Mutations in a nanobody against a DsbA family protein

Target, a DsbA family protein from a Flavobacteriales bacterium: MFQKLTLTLLLAMSFSWLQAQNPVIIYIGDPMCSWCYGFAPEISELKDALPDYEFKLVMGGLRPGGTETNKDLGEFLAHHWKDVEKRTNQPFNYDILKDESLVYDTEPACRAVVVARKMNPEIELDFFKAVQTAFYVDGANMRSVETFISIAQDFGLDTTEYKKLFESEDVRYETNADFQLSSEMGVRGFPSVVIRHDGQLFMVANGYTSSDDLIKTINKVVGSNE

Starting nanobody: QVQLVETGGGLVQAGGSLRLSCAASGNTSSIIAMGWFRQAPGKQRELVAAIESSGGTKYADSVKGRFTISRDNTKGSVYLQMNSLKPEDTAVYYCAAEVTLGGRLPLIYWGRGTQVTVSS

Predicted starting complex, target first:
């Protein structure tokens, strides 16, 4: 039994052509990107509207290893957050921009989502949105693992395992692999949406785009290749 | 990015043979499998044969025993030897390469195709 199953698994894993043809929605973003936070309702509506599409989230890495603080970015971000709020009605806690100890390194928040994906792929988008809320509404420290452990507990994840994975070299490598995948897809800004159709990639959004406009663009791409 | 160029198509009598070649260029180190698909008029594109970088092969039932896929590691070329050809083998034959981006996003790159016509 084990020998026969092992041979079958090797052959199945070797030929993934049918999987590569399945349609996929690929969302590329960063939890600390304000337009990604503004986009959260639209990408959720898109995912729900197209249940025949597989959904993948890729961490884009807005400022991995970033060293800028509110002294450097605060006035710029205040303007941007107001624009996002005006467009989307997403709530913002502007007191965050007064915190002079805040450093805009976005890698830990991206890694937090990658840990959640590794433990339970089904919660990845919801976890991403919970990290966004923790930052933009609650003003939580995105450089503290305790922030992410608290969110993981709310999702029913094993918090000991979560912390172990968050601190691991394997997950740091996987997080950087997401940044590389974003670059290899030609993504230059966030949020971005790419679809895989018939094994090939098509950029359908570069920046904030409504779910209705996304659906129209996706249908045109799929229809024109038929 | 990967580019694929097919050669070796043409017109052949039933029972005859053809050898298709596919040359890959570009970022070929990311290729995990290569293969041949075909599409006859009014039909969906179907897998004919595939070969992994590890050497494993797969064939459509309709071509087993008649077609052989092989590769030349020196040239990075993939070949399809087609023997005992039948009129139902008439199609455009496409070379394809499977790539997996970031270890988790499989893609297919396609050649332009080469016509194979088998006359009765």
């Amino acid at each position: 039994m084990f020998q026969k199953l092992t041979l079958t698994l090797l052959l199945a894993m070797s030929f993934s052509w049918l999987q590569a043809q399945n349609p996929v929605i690929i969302y590329i973003g960063d939890p600390m990107c304000s337009w990604c936070y503004g986009f959260a309702p639209e990408i959720s509506e898109l995912k729900d509207a197209l249940p025949d599409y597989e959904f993948k989230l890729v961490m884009g890495g807005l400022r991995p290893g970033g060293t800028e603080t509110n002294k450097d970015l605060g006035e710029f971000l205040a303007h941007h957050w107001k624009d996002v709020e005006k467009r989307t009605n997403q709530p913002f806690n502007y007191d965050i921009l007064k915190d002079e100890s805040l450093v805009y390194d976005t890698e830990p928040a991206c890694r937090a989502v990658v840990v959640a994906r590794k433990m339970n792929p089904e919660i990845e988008l919801d976890f991403f949105k919970a990290v966004q809320t923790a930052f933009y509404v609650d003003g939580a420290n995105m450089r503290s693992v305790e922030t992410f452990i608290s969110i993981a507990q709310d999702f029913g994840l094993d918090t000991t395992e979560y912390k172990k994975l968050f601190e691991s070299e394997d997950v740091r490598y996987e997080t950087n692999a997401d940044f590389q995948l974003s670059s290899e897809m030609g993504v230059r800004g966030f949020p971005s949406v790419v679809i895989r159709h018939d094994g090939q990639l098509f950029m359908v959004a570069n920046g904030y785009t409504s779910s209705d406009d996304l659906i129209k663009t996706i249908n045109k791409v799929v229809g024109s290749n038929e | 990015q990967v580019q694929l160029v097919e050669t070796g198509g043409g017109l052949v009598q039933a029972g005859g043979s053809l050898r298709l070649s596919c040359a890959a260029s570009g970022n070929t180190s990311s290729i995990i499998a290569m293969g041949w698909f075909r599409q006859a008029p009014g039909k969906q594109r179907e897998l004919v044969a595939a070969i992994e970088s590890s050497g494993g092969t797969k064939y459509a039932d309709s071509v087993k025993g008649r077609f052989t896929i092989s590769r030349d590691n020196t040239k990075g070329s993939v070949y399809l030897q087609m023997n005992s050809l039948k009129p139902e083998d008439t199609a455009v034959y496409y070379c394809a390469a499977e790539v997996t981006l970031g270890g988790r996003l499989p893609l297919i790159y396609w050649g332009r195709g080469t016509q194979v016509t088998v006359s009765s």

Numbering is sequential along each chain and follows no antibody scheme. All structures are modeled, and every effect on binding is a prediction rather than a measurement.

The site spans the target's N-terminal helix, a second helix around L181 and nearby strands. The nanobody engages it mainly through CDR3: L105 sits among target I26, L181, M185 and L201, I108 lies against target W17 and G199, and R104 forms a salt bridge with target D178.

1. For the variant with G to E at position 35 and E to K at position 52, the predicted strength of binding shrinks. In the starting design, G35 in CDR1 has no steady target contact, and E52 in CDR2 rests on target F15. The variant has no reliable pose, so contacts cannot explain the loss.

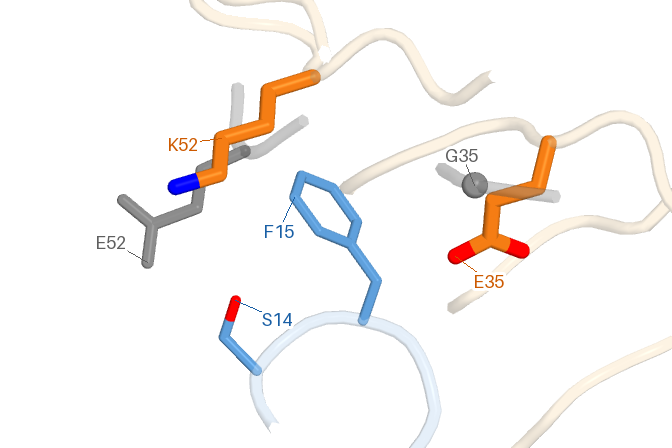
G35E and E52K near target S14 and F15, with old side chains gray, new ones orange and target residues blue. Here and below, any dashes link polar atoms that lie close in one sampled model; the text goes by what most predictions agree on, which may be fewer bonds.

2. The variant with L to A at position 105 behaves in the model as a compromised binder. This CDR3 leucine lies among four nonpolar target side chains, and with alanine the nanobody cannot be placed confidently. A methyl group is probably too small to fill that hydrophobic patch.

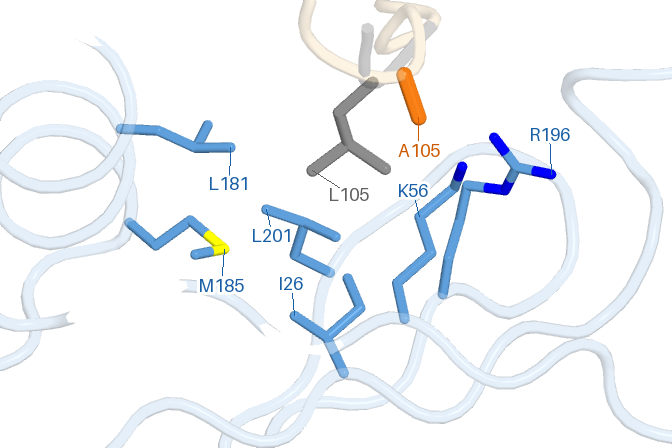
L105A overlaid on the earlier pose, with target I26, L181, M185 and L201.

3. The binder with A to I at position 97 should bind less avidly than the starting design. A97, at the base of CDR3, makes no steady target contact, and the variant's pose is uncertain. A larger side chain may disturb the loop's footing.

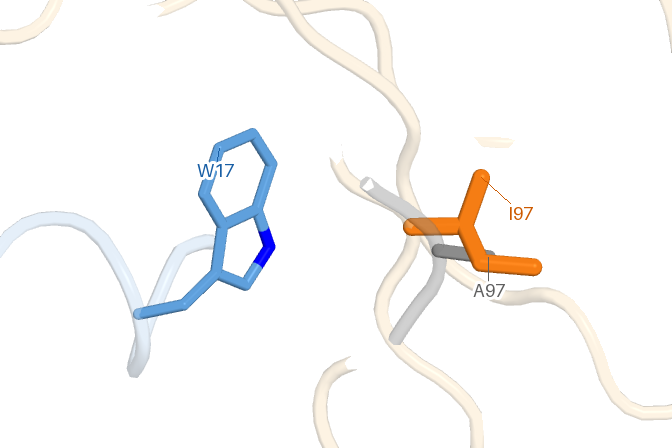
A97I beside target W17.

4. With K to E at position 58, predicted binding grows far stronger. K58 in CDR2 has no steady partner, whereas glutamate lies against target M13 and hydrogen bonds to the side chain and backbone of target S14. The pose shifts, and framework R45 gains a salt bridge to target D198. Both the new hydrogen bonds and the repositioning plausibly contribute. This becomes the best design so far.

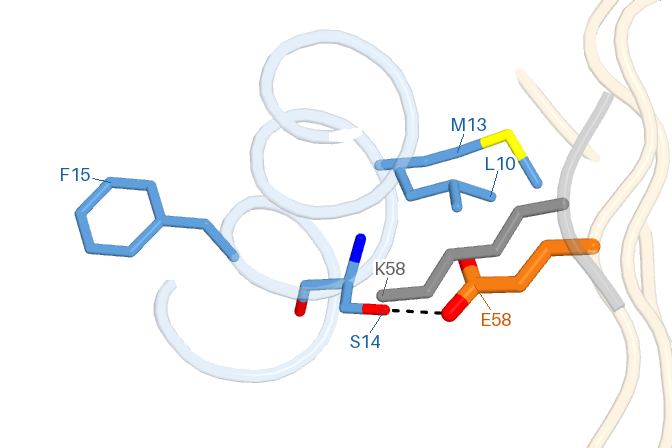
K58E with target L10, M13, S14 and F15.

5. The variant with I to Y at position 108 is modeled as a severely compromised binder. I108 in CDR3 fits against target W17, A20, Q21 and G199, sharing a backbone hydrogen bond with the last. Tyrosine yields no dependable pose, suggesting that its ring is too large for this space.

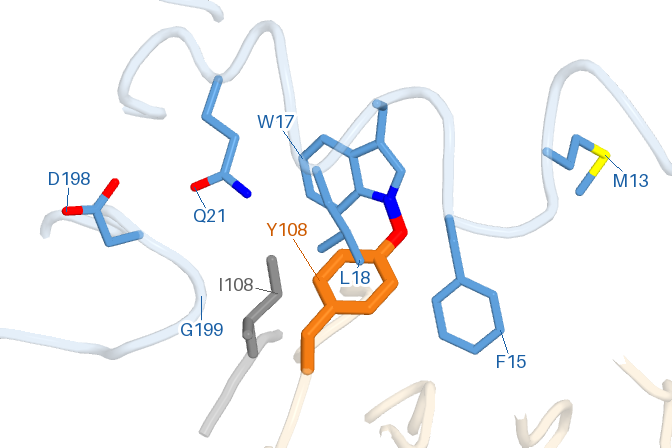
I108Y with target W17, Q21 and G199.

6. The binder with E to K at position 52 and I to K at position 108 should bind far less avidly than design 4. There, E52 touches target M13 and I108 adjoins target W17; the variant's placement is unresolved. A charge in place of nonpolar I108 may be costly, but neither mutation is tested alone.

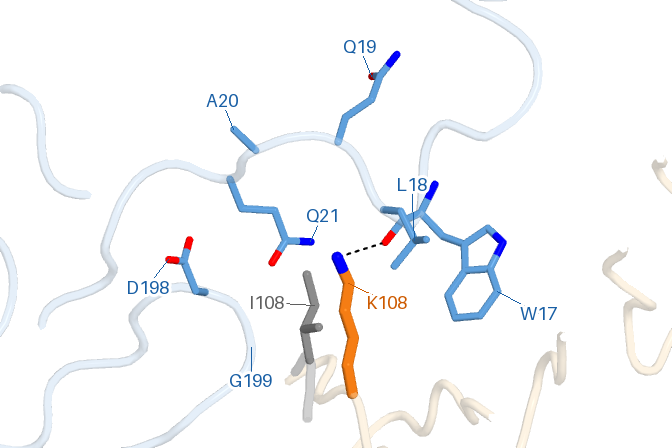
I108K with target W17, A20, Q21 and G199.

7. With I to S at position 51 and L to F at position 107, predicted binding strength shrinks sharply. I51 in CDR2 only grazes target M13, while L107 in CDR3 lies against target R196, G199 and L201. No reliable pose emerges. Serine may loosen the nanobody's core, or phenylalanine may crowd the target strands.

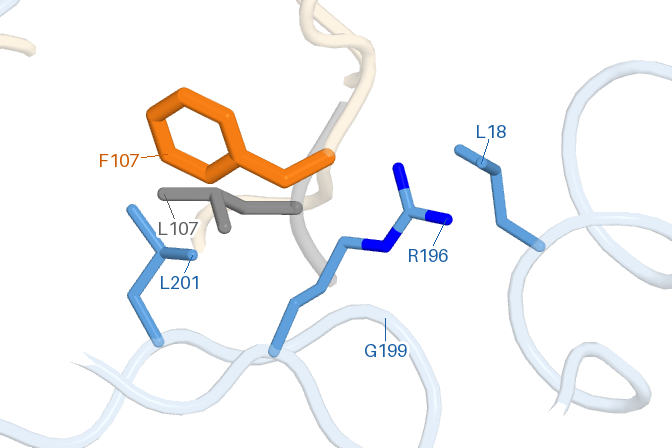
L107F with target R196, G199 and L201.

8. The variant with G to R at position 35, E to L at 98, L to V at 105 and L to Y at 107 is predicted to be a much poorer binder. Beforehand, G35 and E98 adjoin target W17, and both leucines touch target L201. Reshaping two hydrophobic contacts could spoil the fit, but without a trustworthy pose the cause stays open.

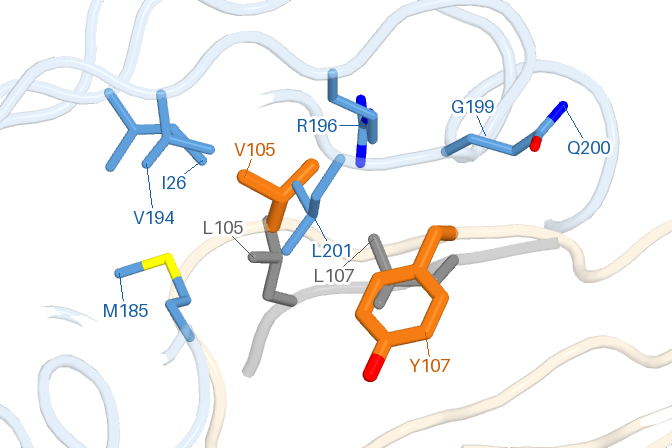
L105V and L107Y overlaid on the earlier pose, with target I26, R196 and L201.

9. The binder with I to L at position 32, G to Y at 35, I to Y at 51 and A to M at 97 should bind far less avidly than design 4. The original residues at most brush target M13 or W17, and the variant has no settled pose. Added bulk may disrupt the nanobody's own packing.

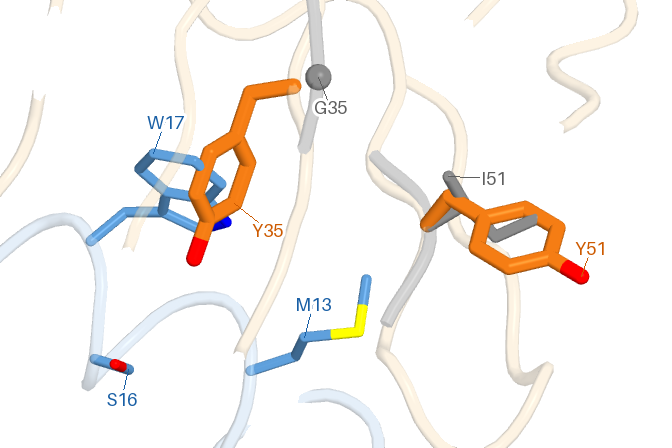
G35Y and I51Y overlaid on the earlier pose, with target M13, S16 and W17.

10. With T to I at position 28, S to G at 54, L to F at 101 and P to L at 106, computed binding strength falls steeply. T28 and S54 lack steady contacts. In CDR3, L101 meets target L181 and E184, and P106 meets target A20 and R196. The variant cannot be placed reliably, so contacts identify no cause.

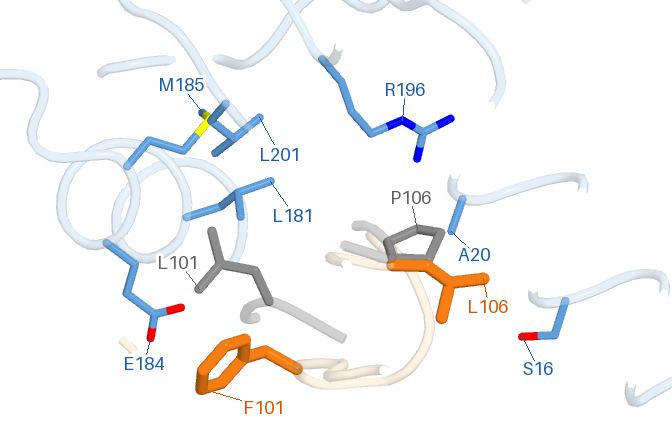
L101F and P106L overlaid on the earlier pose, with target A20, L181, E184 and R196.

11. The variant with M to S at position 34, A to M at 50, L to T at 107 and I to N at 108 behaves in the model as a weaker binder. The pose shifts, and residue 50 trades target W17 for S14 and F15. T107 retains only target L201, while N108 keeps its backbone hydrogen bond but loses target A20 and Q21. These polar replacements appear to cover the site less well. Design 4 remains the best design so far.

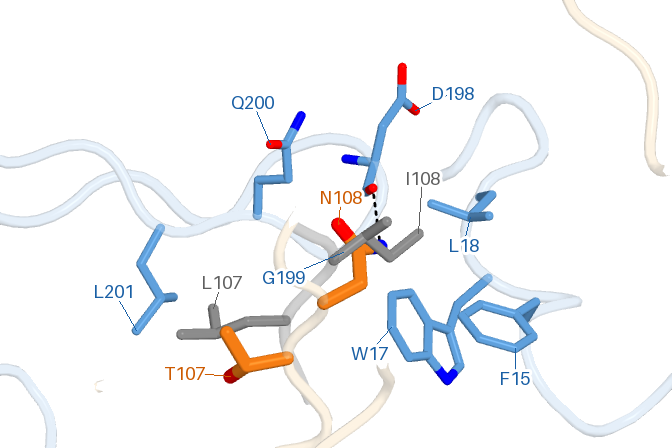
L107T and I108N with target W17, G199 and L201.

12. The binder with E to L at position 98, T to P at 100, G to S at 102 and G to A at 103 should bind more avidly than design 4. All four lie in CDR3. L98 gives up a hydrogen bond to target S16 but still touches S16 and W17, and residue 102 exchanges a backbone hydrogen bond to target E184 for contact with L181. Positions 100 and 103 remain without steady partners. Leucine may suit the tryptophan ring better, and the other mutations may stiffen the loop. All four are carried forward.

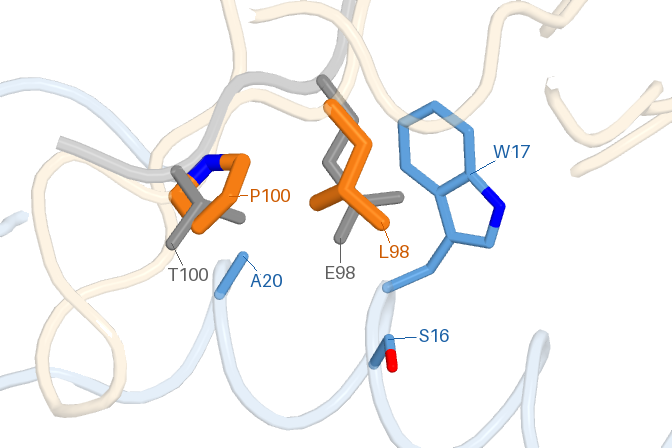
E98L and T100P with target S16, W17 and A20.

13. With G to D at position 35 and E to R at position 52, predicted binding strength shrinks greatly. G35 skims target W17 and E52 rests on target M13; the variant has no clear pose. As in design 1, crowding at 35 or charge reversal at 52 could be responsible.

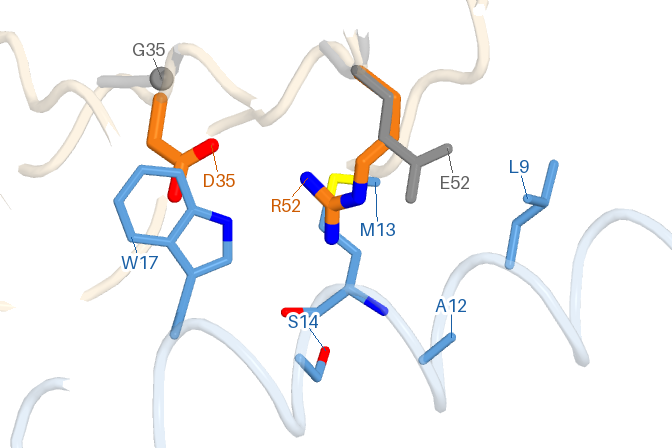
G35D and E52R overlaid on the earlier pose, with target M13, S14 and W17.

14. The variant with E to K at position 58 and P to L at position 106 is modeled as a greatly improved binder. The restored lysine loses glutamate's hydrogen bond to target S14 but lies along L10 and S14. L106 keeps the backbone hydrogen bond to target R196 and contact with A20, and reaches S16 instead of Q19. Given design 4, leucine is a plausible source of the gain, yet it also appears in design 10, and lysine may fit the current pose better than the original one. This becomes the best design so far.

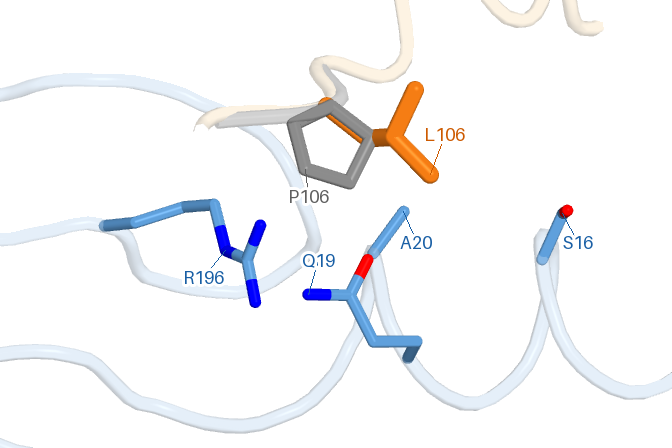
P106L with target S16, Q19, A20 and R196.

15. The binder with E to S at position 52 and A to G at position 103 should bind far less avidly than design 14. Residue 52 moves from target M13 to L11, while 103 still has no steady contact. The pose shifts, and binder A33, F37 and A50 all lose target W17. New contacts with target F15 apparently fail to compensate.

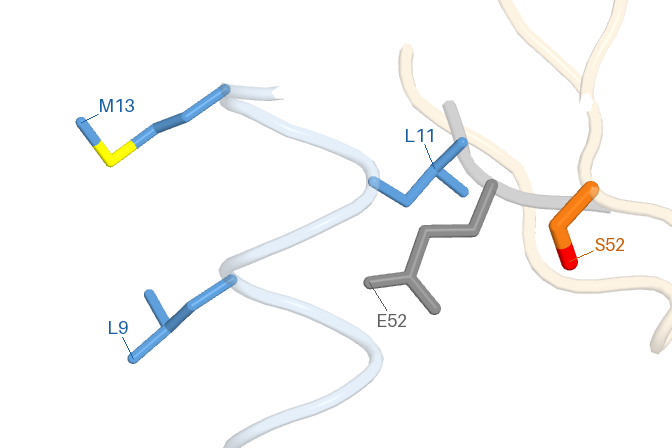
E52S with target L9, L11 and M13.

16. With T to I at position 28, E to S at 52, G to A at 56 and P to T at 100, predicted binding weakens. Positions 28 and 100 have no steady partners before or after. Residues 52 and 56 leave target M13 and only brush L11. The pose again shifts, and losing the same three contacts with target W17 probably contributes.

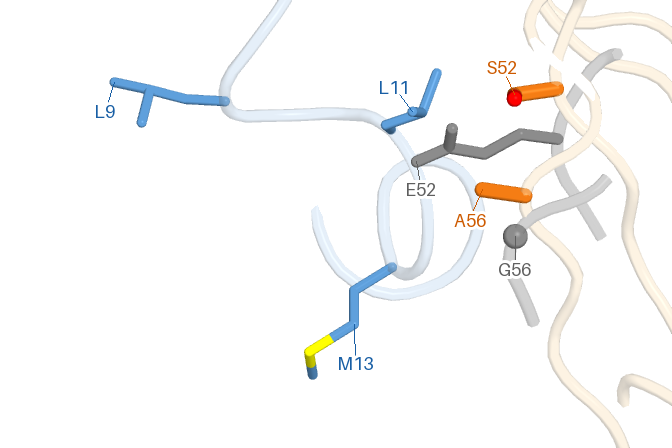
E52S and G56A with target L9, L11 and M13.

17. The variant with E to S at position 52, G to A at 56, K to E at 58 and L to F at 101 is predicted to be a poorer binder than design 14. E58 regains hydrogen bonds to target S14, and F101 additionally reaches target M185 and L201, but S52 and A56 only graze target M13. Binder R104 also loses a backbone hydrogen bond to target K56. The losses may outweigh the added contacts, though no mutation is isolated.

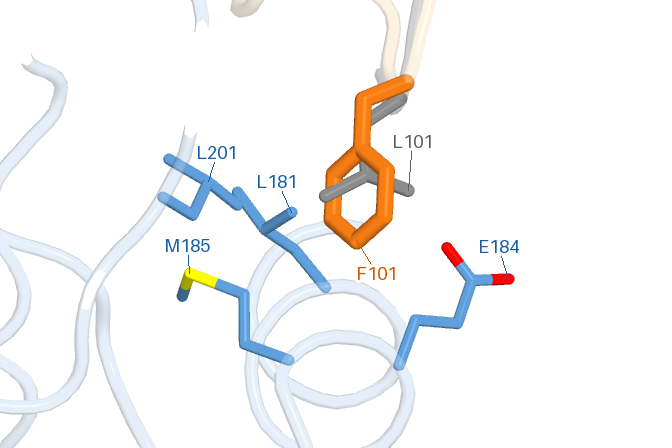
L101F with target L181, E184, M185 and L201.

Design 14 is the best overall and is predicted to bind far more strongly than the start. It carries E98L, T100P, G102S, G103A and P106L, with position 58 back to lysine.

Final nanobody: QVQLVETGGGLVQAGGSLRLSCAASGNTSSIIAMGWFRQAPGKQRELVAAIESSGGTKYADSVKGRFTISRDNTKGSVYLQMNSLKPEDTAVYYCAALVPLSARLLLIYWGRGTQVTVSS

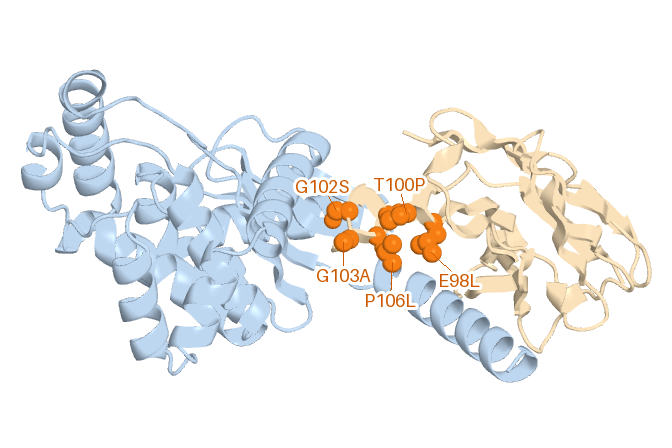
The final complex, with the target pale blue, the binder pale orange and side chains that differ from the start as orange spheres.

The predictions favor a largely aliphatic CDR3: L105 on target I26 and L201, L107 on target L201, L101 on target L181, and L98, L106 and I108 along the target's N-terminal helix. Single mutations support L105 and I108 most directly. Polar anchors accompany them, notably the salt bridge from R104 to target D178 and backbone hydrogen bonds from positions 106 and 108 to target R196 and G199.

The favored pose also surrounds target W17 with binder A33, F37 and A50, and keeps E52 on target M13. Position 58 can engage target S14 as glutamate or lysine, depending on context. The predictions argue against shrinking L105, enlarging A97 or placing tyrosine at 108. On evidence from combined mutations only, they also disfavor replacing G35, E52 or L107, or making position 108 polar or charged.